The target was a FlxA-like protein from Oxalobacteraceae, possibly one domain of a longer chain.

Target sequence: MVSSVLSGSARRMELSVSAQDQISMILKSIKGLRKKVVLLQKQLMEETDPQARVLLSKQIQDLQNTIALLERQIAQIEEAERRRAQMRQQAQLDMAAEHKRREQ

Starting minibinder: QEEELTEAELEQAAASLASVAQILRNNPDDDDDDDDDDDDDDLLNILYAFKLIMKQFMSQGLSPGLQQKLEKVLNKFESVEEILEERQ

In silico complex, binder last:
Amino acid sequence: MVSSVLSGSARRMELSVSAQDQISMILKSIKGLRKKVVLLQKQLMEETDPQARVLLSKQIQDLQNTIALLERQIAQIEEAERRRAQMRQQAQLDMAAEHKRREQ
Amino acid sequence: QEEELTEAELEQAAASLASVAQILRNNPDDDDDDDDDDDDDDLLNILYAFKLIMKQFMSQGLSPGLQQKLEKVLNKFESVEEILEERQ
Repeated sequence: MVSSVLSGSARRMELSVSAQDQISMILKSIKGLRKKVVLLQKQLMEETDPQARVLLSKQIQDLQNTIALLERQIAQIEEAERRRAQMRQQAQLDMAAEHKRREQ
Repeated sequence: QEEELTEAELEQAAASLASVAQILRNNPDDDDDDDDDDDDDDLLNILYAFKLIMKQFMSQGLSPGLQQKLEKVLNKFESVEEILEERQ
């Protein structure tokens, strides 16, 4: 059974938010997370309790890990845009080849 | 350049995202005395970006245990979003 409604929806959902808008929002998110990293680093510099220092260090690491995930996501968005352009070009070449075969 | 995350990397990512959600829940509107523009937009942008990451991770073929962990992380971010809307 073909899920024709789901197939159509999946193709049209690729048009929801432009890649540039997504990247801009991710960059703003990274800026906000970096502000929190700076705040926690300042708290760590003043903290003397070993358990509190461990917790702050873990929180800073988790924020930095998340920033890395967001930077990876930007790269993936850019690569997906490049792949879509290549797939569109290949589809045009395939249509030209099919037309040529019909003219034989 | 681009590689899919391994199951171990996804588990680390889920743990880090859950930790960040808790940090944001504890400090939803930081006392940002800096001279930047709209700091309330920082939280909204962070929530949006996290939802994009969660959608991408959940679209992969995940083990049921990892999928459940990711769903818990998503619920934590929806709780943070509710706190932000409550302050409107």

Every structure and every change in binding described here came from computation, not from an experiment.

The first variant, S16K/D42E/N45I, changed three binder positions. Ser16, in the first helix, hydrogen-bonded to the target's Asp62 and Asn65; Asp42, in the second helix, formed a salt bridge with target Lys35 and lay against Gly32; Asn45, one turn further on, rested on target Lys28 and Ser29. The variant was predicted to bind much worse, so the starting design remained the best design so far. The model did not settle on a reliable placement, so the new contacts could not be read, and the three substitutions could not be told apart.

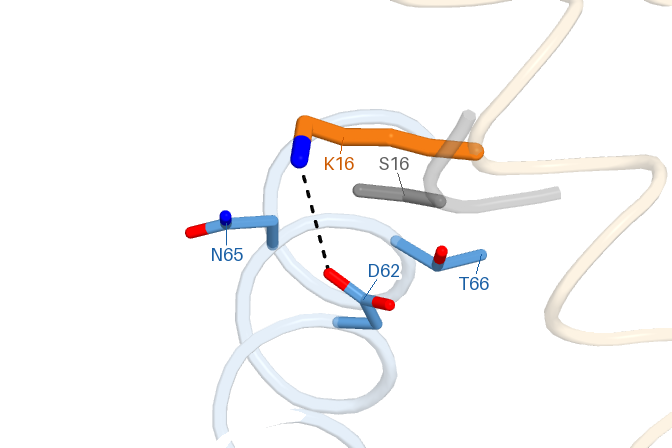
S16K, with the old side chain in gray, the new one in orange and the target's Asp62, Asn65 and Thr66 in blue. Dashes in these pictures mark polar contacts in a single prediction; the text counts only contacts that most of the models share.

Next, S16K was made alone, replacing the small serine that hydrogen-bonded to target Asp62 and Asn65. This single substitution was expected to hurt binding badly, and it was not kept. Again no dependable placement emerged, so the contacts offered no explanation. The result did show that lysine at 16 was enough by itself to bring a large predicted loss.

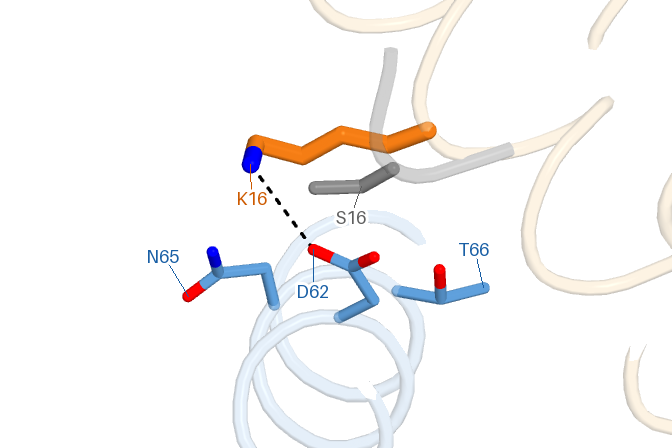
S16K as a single substitution, near the target's Asp62, Asn65 and Thr66.

I53L exchanged one branched apolar side chain for another in the binder's second helix, where Ile53 had touched target Leu70. The modelled interface improved, and the variant became the best design so far. Leu53 now reached target Leu69, Leu70 and Gln73, while the backbone of the binder's Glu3 gained a hydrogen bond to target Gln76. The likely reason is broader apolar contact, since leucine has the same size as isoleucine but a different shape.

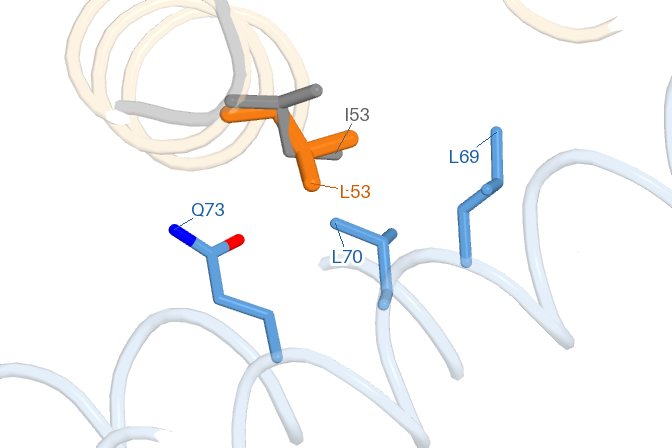
I53L, near the target's Leu69, Leu70 and Gln73.

Y48F removed a hydroxyl from the second helix of the binder, where Tyr48 sat against target Met25. Predicted binding was about the same, and the best design so far stayed in place. Phe48 kept the contact with Met25, and the binder's Gln56 picked up a hydrogen bond to target Gln73. The aromatic ring probably supplied most of what this position offered, with the hydroxyl adding little.

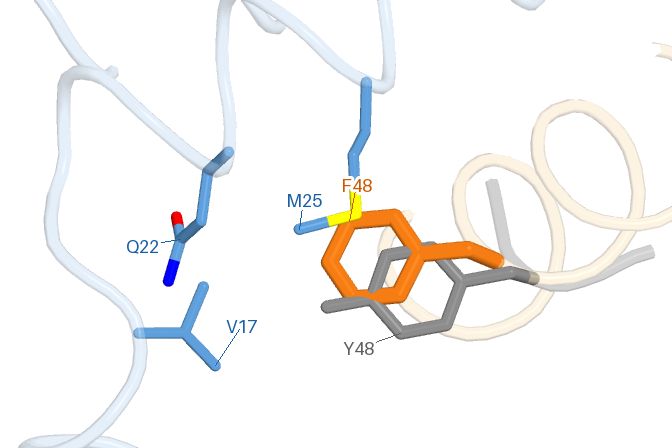
Y48F, near the target's Val17, Gln22 and Met25.

L24Q placed a polar amide near the end of the binder's first helix, where Leu24 had only grazed target Lys36. The variant was predicted to bind much worse and was dropped. Gln24 did hydrogen-bond to Lys36, but the whole binder shifted. Glu3 gained a salt bridge with target Arg72, Leu5 moved from Arg72 to Leu69, and Gln12 reached Asn65; in exchange, Ala13 lost Leu69 and Ser16 lost its hydrogen bond to Asp62. Losing an apolar side chain may have unsettled the original placement, though the contacts alone do not prove it.

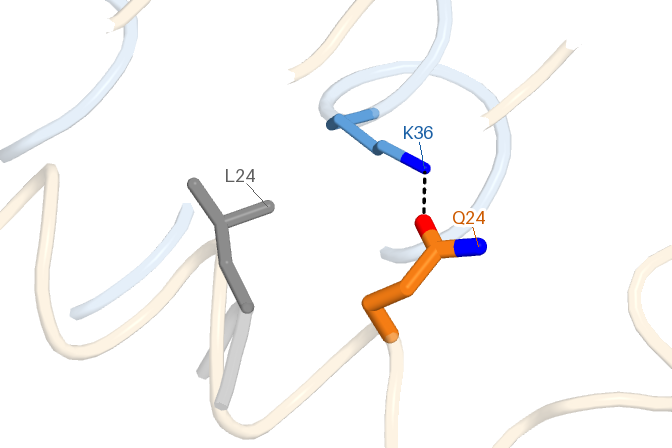
L24Q, with the old binder laid onto the new pose, near the target's Lys36.

Q1S/E2V/Q56S altered both ends of the binder. In the loop before the first helix, Gln1 had no lasting contact and Glu2 only brushed target Arg72; in the second helix, Gln56 hydrogen-bonded to target Gln76. Together the substitutions were expected to help, and the variant became the best design so far. Val2 now lay against target Arg72, Ala75 and Gln76, and its backbone hydrogen-bonded to Glu79. Ser1 came near Glu79, Ser56 kept only slight contact with Gln73 and Gln76, Phe57 gained Leu69, and Glu3 lost its backbone bond to Gln76. Val2's added apolar contact is a plausible cause, but the three substitutions were never separated.

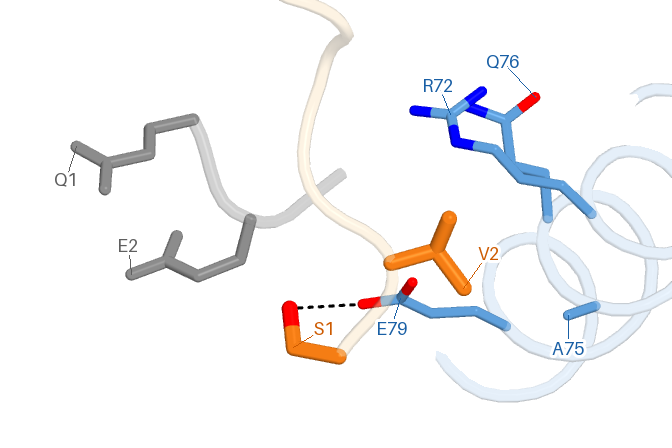
Q1S and E2V, with the old binder laid onto the new pose, near the target's Arg72, Ala75, Gln76 and Glu79.

S16K was then repeated on this improved background, where Ser16 still hydrogen-bonded to target Asp62 and Asn65. The modelled interface deteriorated sharply, and the substitution was rejected. This time a placement could be read: Lys16 formed a salt bridge with Asp62, but the contact with Asn65 was gone. Favorable charge pairing evidently did not rescue the prediction; the greater bulk of lysine may have been the problem.

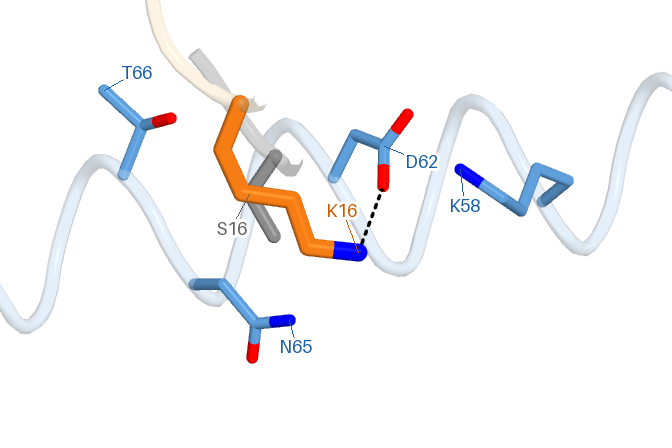
S16K on the improved background, near the target's Lys58, Asp62, Asn65 and Thr66.

A15D/S16K/S19T changed three positions in the first helix. Ala15 had no steady target contact, Ser16 hydrogen-bonded to target Asp62 and Asn65, and Ser19 hydrogen-bonded to Asp62. The combination was predicted to bind much worse, leaving the best design so far unchanged. Asp15 still touched nothing steadily, Lys16 lay against Asn65 without pairing with Asp62, and Thr19 touched Asp62 but no longer hydrogen-bonded to it. Val2 also lost Arg72 and its backbone bond to Glu79. Lysine at 16 could account for the loss, given its result alone, but the other two may have contributed.

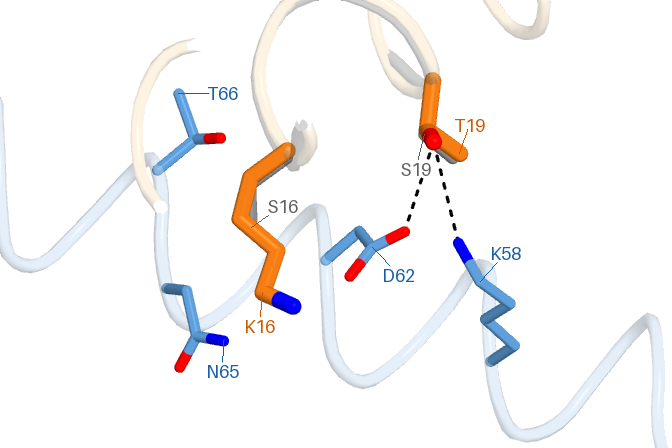
S16K and S19T, near the target's Lys58, Asp62, Asn65 and Thr66.

E11A removed a charge from the first helix at a position without steady target contact. Predicted binding barely changed, and the variant was not carried forward. Ala11 also touched nothing, although the binder's Phe50 lost its contact with target Leu33. A side chain outside the interface would be expected to matter little.

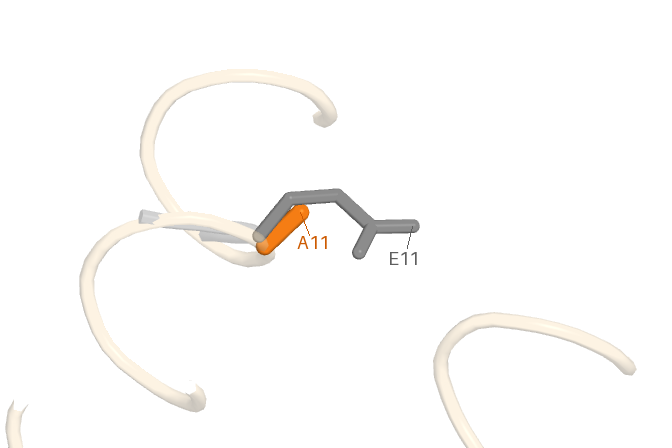
E11A, with no target residue close enough to be drawn.

S16K/S19T/F57L joined two first-helix substitutions to one in the second helix. Ser16 hydrogen-bonded to target Asp62 and Asn65, Ser19 to Asp62, and Phe57 rested on Leu69. This variant, too, was expected to hurt binding badly, and it was discarded. The placement was too uncertain to interpret. Lysine at 16 again offers a possible cause, while the effect of F57L remains unknown.

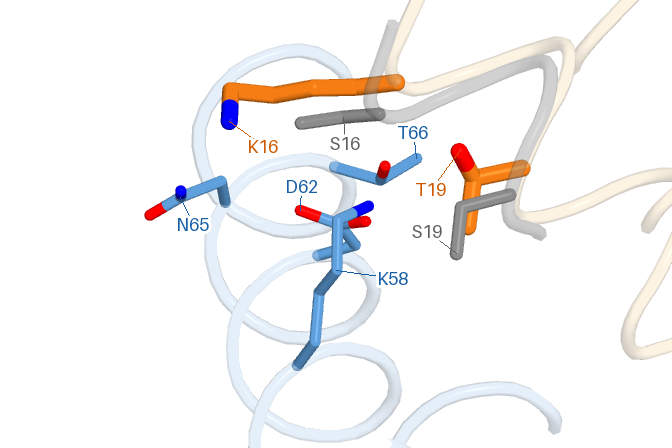
S16K and S19T, near the target's Lys58, Asp62, Asn65 and Thr66.

L53F put an aromatic ring at the second-helix position where Leu53 touched target Leu69, Leu70 and Gln73. The variant was predicted to bind much worse, and Leu53 was retained. Phe53 kept Leu69 and Gln73 but lost Leu70. Elsewhere, Val2 lost its backbone bond to Glu79, Ser16 its hydrogen bond to Asp62, and Phe57 its contact with Leu69. The larger, flat ring probably fitted this apolar site less well than leucine.

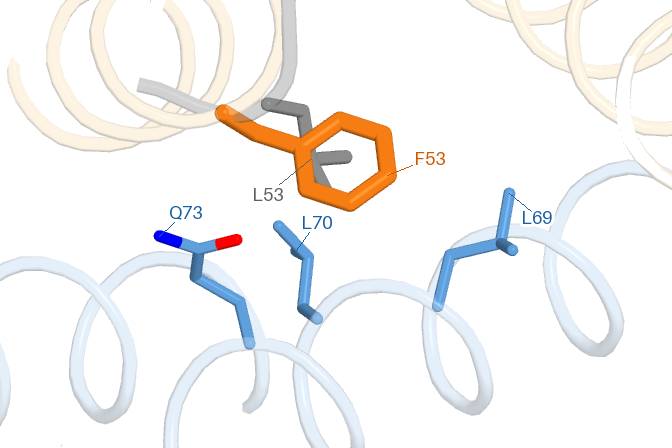
L53F, near the target's Leu69, Leu70 and Gln73.

D42E lengthened an acidic side chain in the second helix, where Asp42 formed a salt bridge with target Lys35. The modelled interface neither improved nor deteriorated appreciably, so the best design so far was kept. Glu42 preserved the salt bridge and also touched Gly32. Retaining the negative charge opposite lysine likely explains why the change was tolerated.

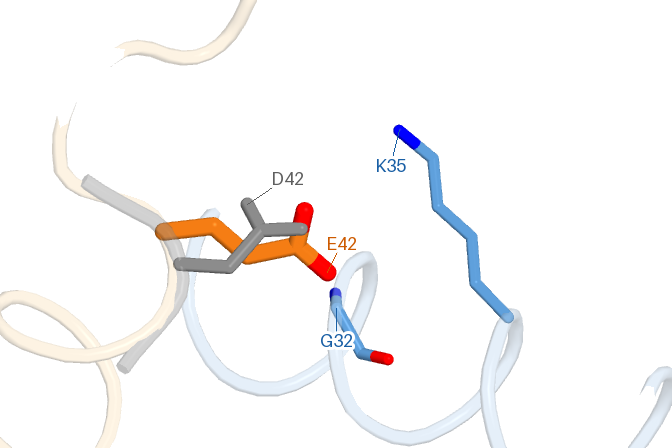
D42E, near the target's Gly32 and Lys35.

A13D introduced a charge into the first helix, where the small Ala13 touched target Leu69. Binding was predicted to become much worse, and the substitution was not adopted. Asp13 still touched Leu69 and gained a salt bridge with Arg72, but Val2 lost its contacts with Arg72, Ala75 and Gln76. Placing a charge beside an apolar leucine may have cost more than the new salt bridge returned.

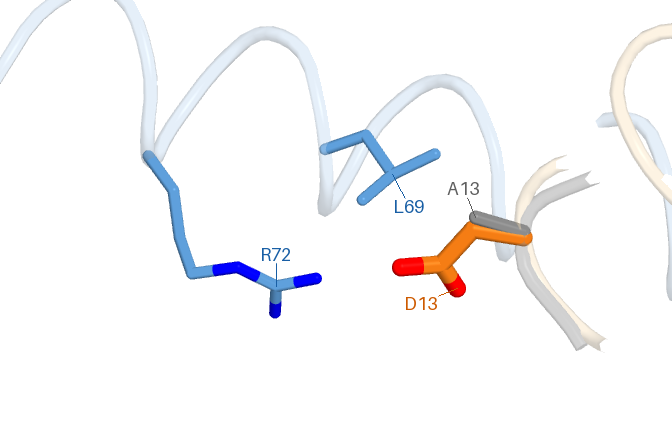
A13D, near the target's Leu69 and Arg72.

D31S/N45A/L53Y changed one loop residue and two in the second helix. Asp31 had no steady contact, Asn45 rested on target Lys28 and Ser29, and Leu53 touched Leu69, Leu70 and Gln73. Together they were expected to hurt binding badly, and the best design so far stood. Ala45 kept both its contacts, while Tyr53 lost Leu70. Glu3 gained a salt bridge with Arg72, but Val2 lost Arg72, Ala75 and its backbone bond to Glu79. Tyrosine's large, partly polar ring may have suited site 53 poorly, though the combination leaves this unproven.

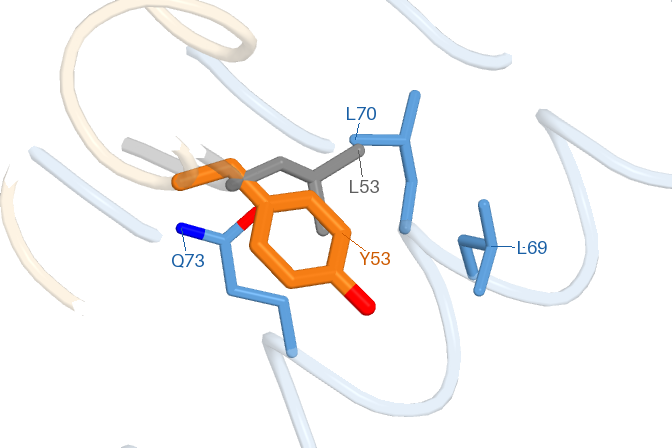
L53Y, near the target's Leu69, Leu70 and Gln73.

S1G/L17E/I23R altered the leading loop and two apolar positions in the first helix. Ser1 only brushed target Glu79, Leu17 lay against Thr66, and Ile23 touched Gln59 and Leu63. The variant was predicted to bind much worse and went no further. Its placement was unreliable, so no new contacts could be trusted. Two charged side chains replacing apolar ones offer a reasonable explanation, but their effects cannot be separated.

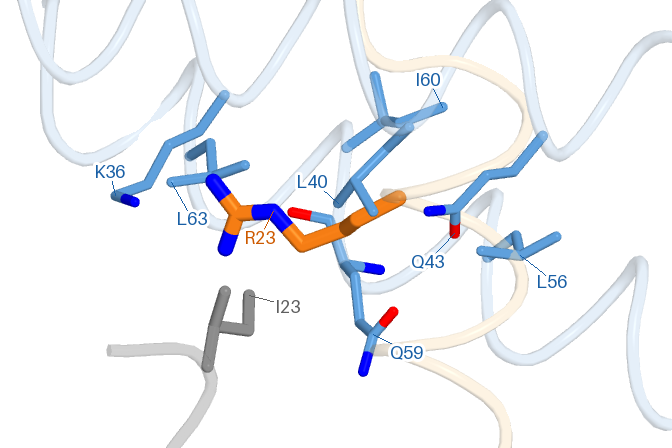
I23R, with the variant laid onto the earlier design's pose, near the target's Lys36, Leu40, Gln43, Leu56, Gln59, Ile60 and Leu63.

S19T added a methyl group in the first helix, where Ser19 hydrogen-bonded to target Asp62. Binding was predicted to be essentially unchanged, and serine was kept. Thr19 maintained the hydrogen bond and also touched Gln59, while the backbone of the binder's Leu52 gained a hydrogen bond to Gln73. Threonine retains serine's hydroxyl, which probably explains the tolerance.

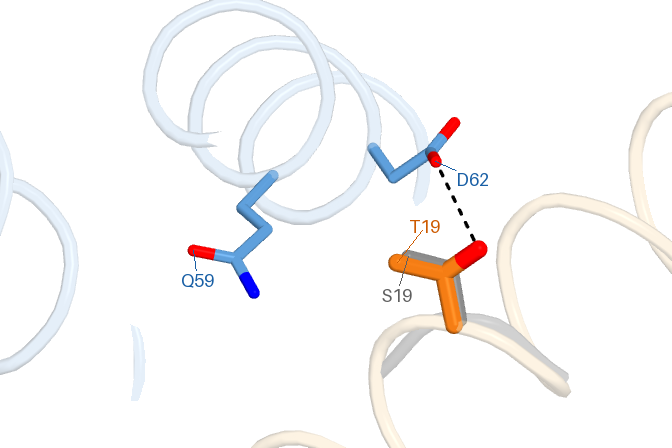
S19T, near the target's Gln59 and Asp62.

L5I/S19P/D30S spanned two loops and the first helix. Leu5 touched target Arg72, Ser19 hydrogen-bonded to Asp62, and Asp30 formed a salt bridge with Lys36 while resting on Leu39. The modelled interface deteriorated markedly, and the combination was set aside. Ile5 kept Arg72, but Pro19 lost the hydrogen bond and Ser30 lost steady contact. Glu9 gained a salt bridge with Arg72 and Leu17 touched Leu69, whereas Ser16 lost Asp62 and Val2 its backbone bond to Glu79. Proline, which tends to disrupt helices, and the missing charge at 30 are both plausible causes.

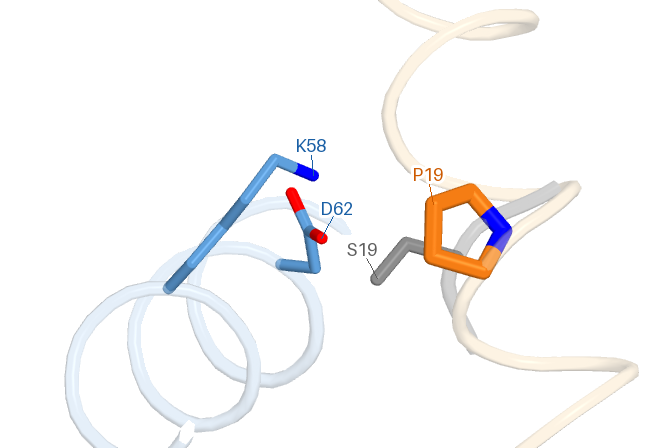
S19P, near the target's Lys58 and Asp62.

E4P/S19T/D31A combined two loop substitutions with one in the first helix. Glu4 only brushed target Arg72, Ser19 hydrogen-bonded to Asp62, and Asp31 had no steady contact. Predicted binding held level, so the best design so far was not replaced. Pro4 still brushed Arg72, Ala31 touched nothing steadily, and Thr19 hydrogen-bonded to Lys58 and Asp62 while touching Gln59. The two loop positions had little contact to lose, and threonine again kept the hydroxyl.

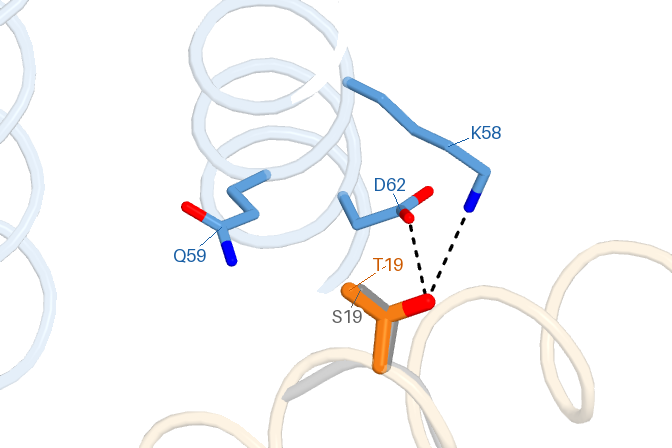
S19T within the triple variant, near the target's Lys58, Gln59 and Asp62.

The overall best was therefore the Q1S/E2V/Q56S variant built on I53L, predicted to bind better than the starting design.

Final binder: SVEELTEAELEQAAASLASVAQILRNNPDDDDDDDDDDDDDDLLNILYAFKLLMKSFMSQGLSPGLQQKLEKVLNKFESVEEILEERQ

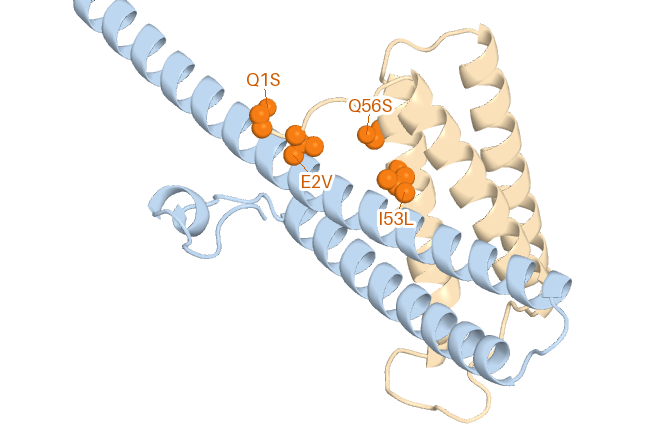
The whole final complex, with the target in pale blue, the binder in pale orange and the side chains that differ from the start as orange spheres.

For this target, the predictions favor a binder whose two helices present apolar side chains, framed by a few well-placed polar and acidic ones. In the second helix, position 53 favors leucine over isoleucine and phenylalanine; tyrosine was tried only in a losing combination. Position 48 accepts either tyrosine or phenylalanine against target Met25. In the first helix, the predictions favor leucine at 24 over glutamine and small, uncharged alanine at 13 over aspartate. Apolar residues at 17 and 23 also seem worth keeping, though their charged replacements were tested only together.

Near target Asp62, position 16 favors serine: every variant with lysine there was predicted to be much worse, even when a salt bridge formed. Position 19 tolerates serine or threonine, while proline remains suspect from a combined trial. Position 42 needs an acidic side chain facing target Lys35, and aspartate or glutamate serves equally well. In the leading loop, valine at 2 is a promising apolar contact, but its benefit was not isolated from the changes at 1 and 56. Above all, the predictions advise against judging a substitution by one new hydrogen bond or salt bridge, since several variants gained one while the modelled interface as a whole deteriorated.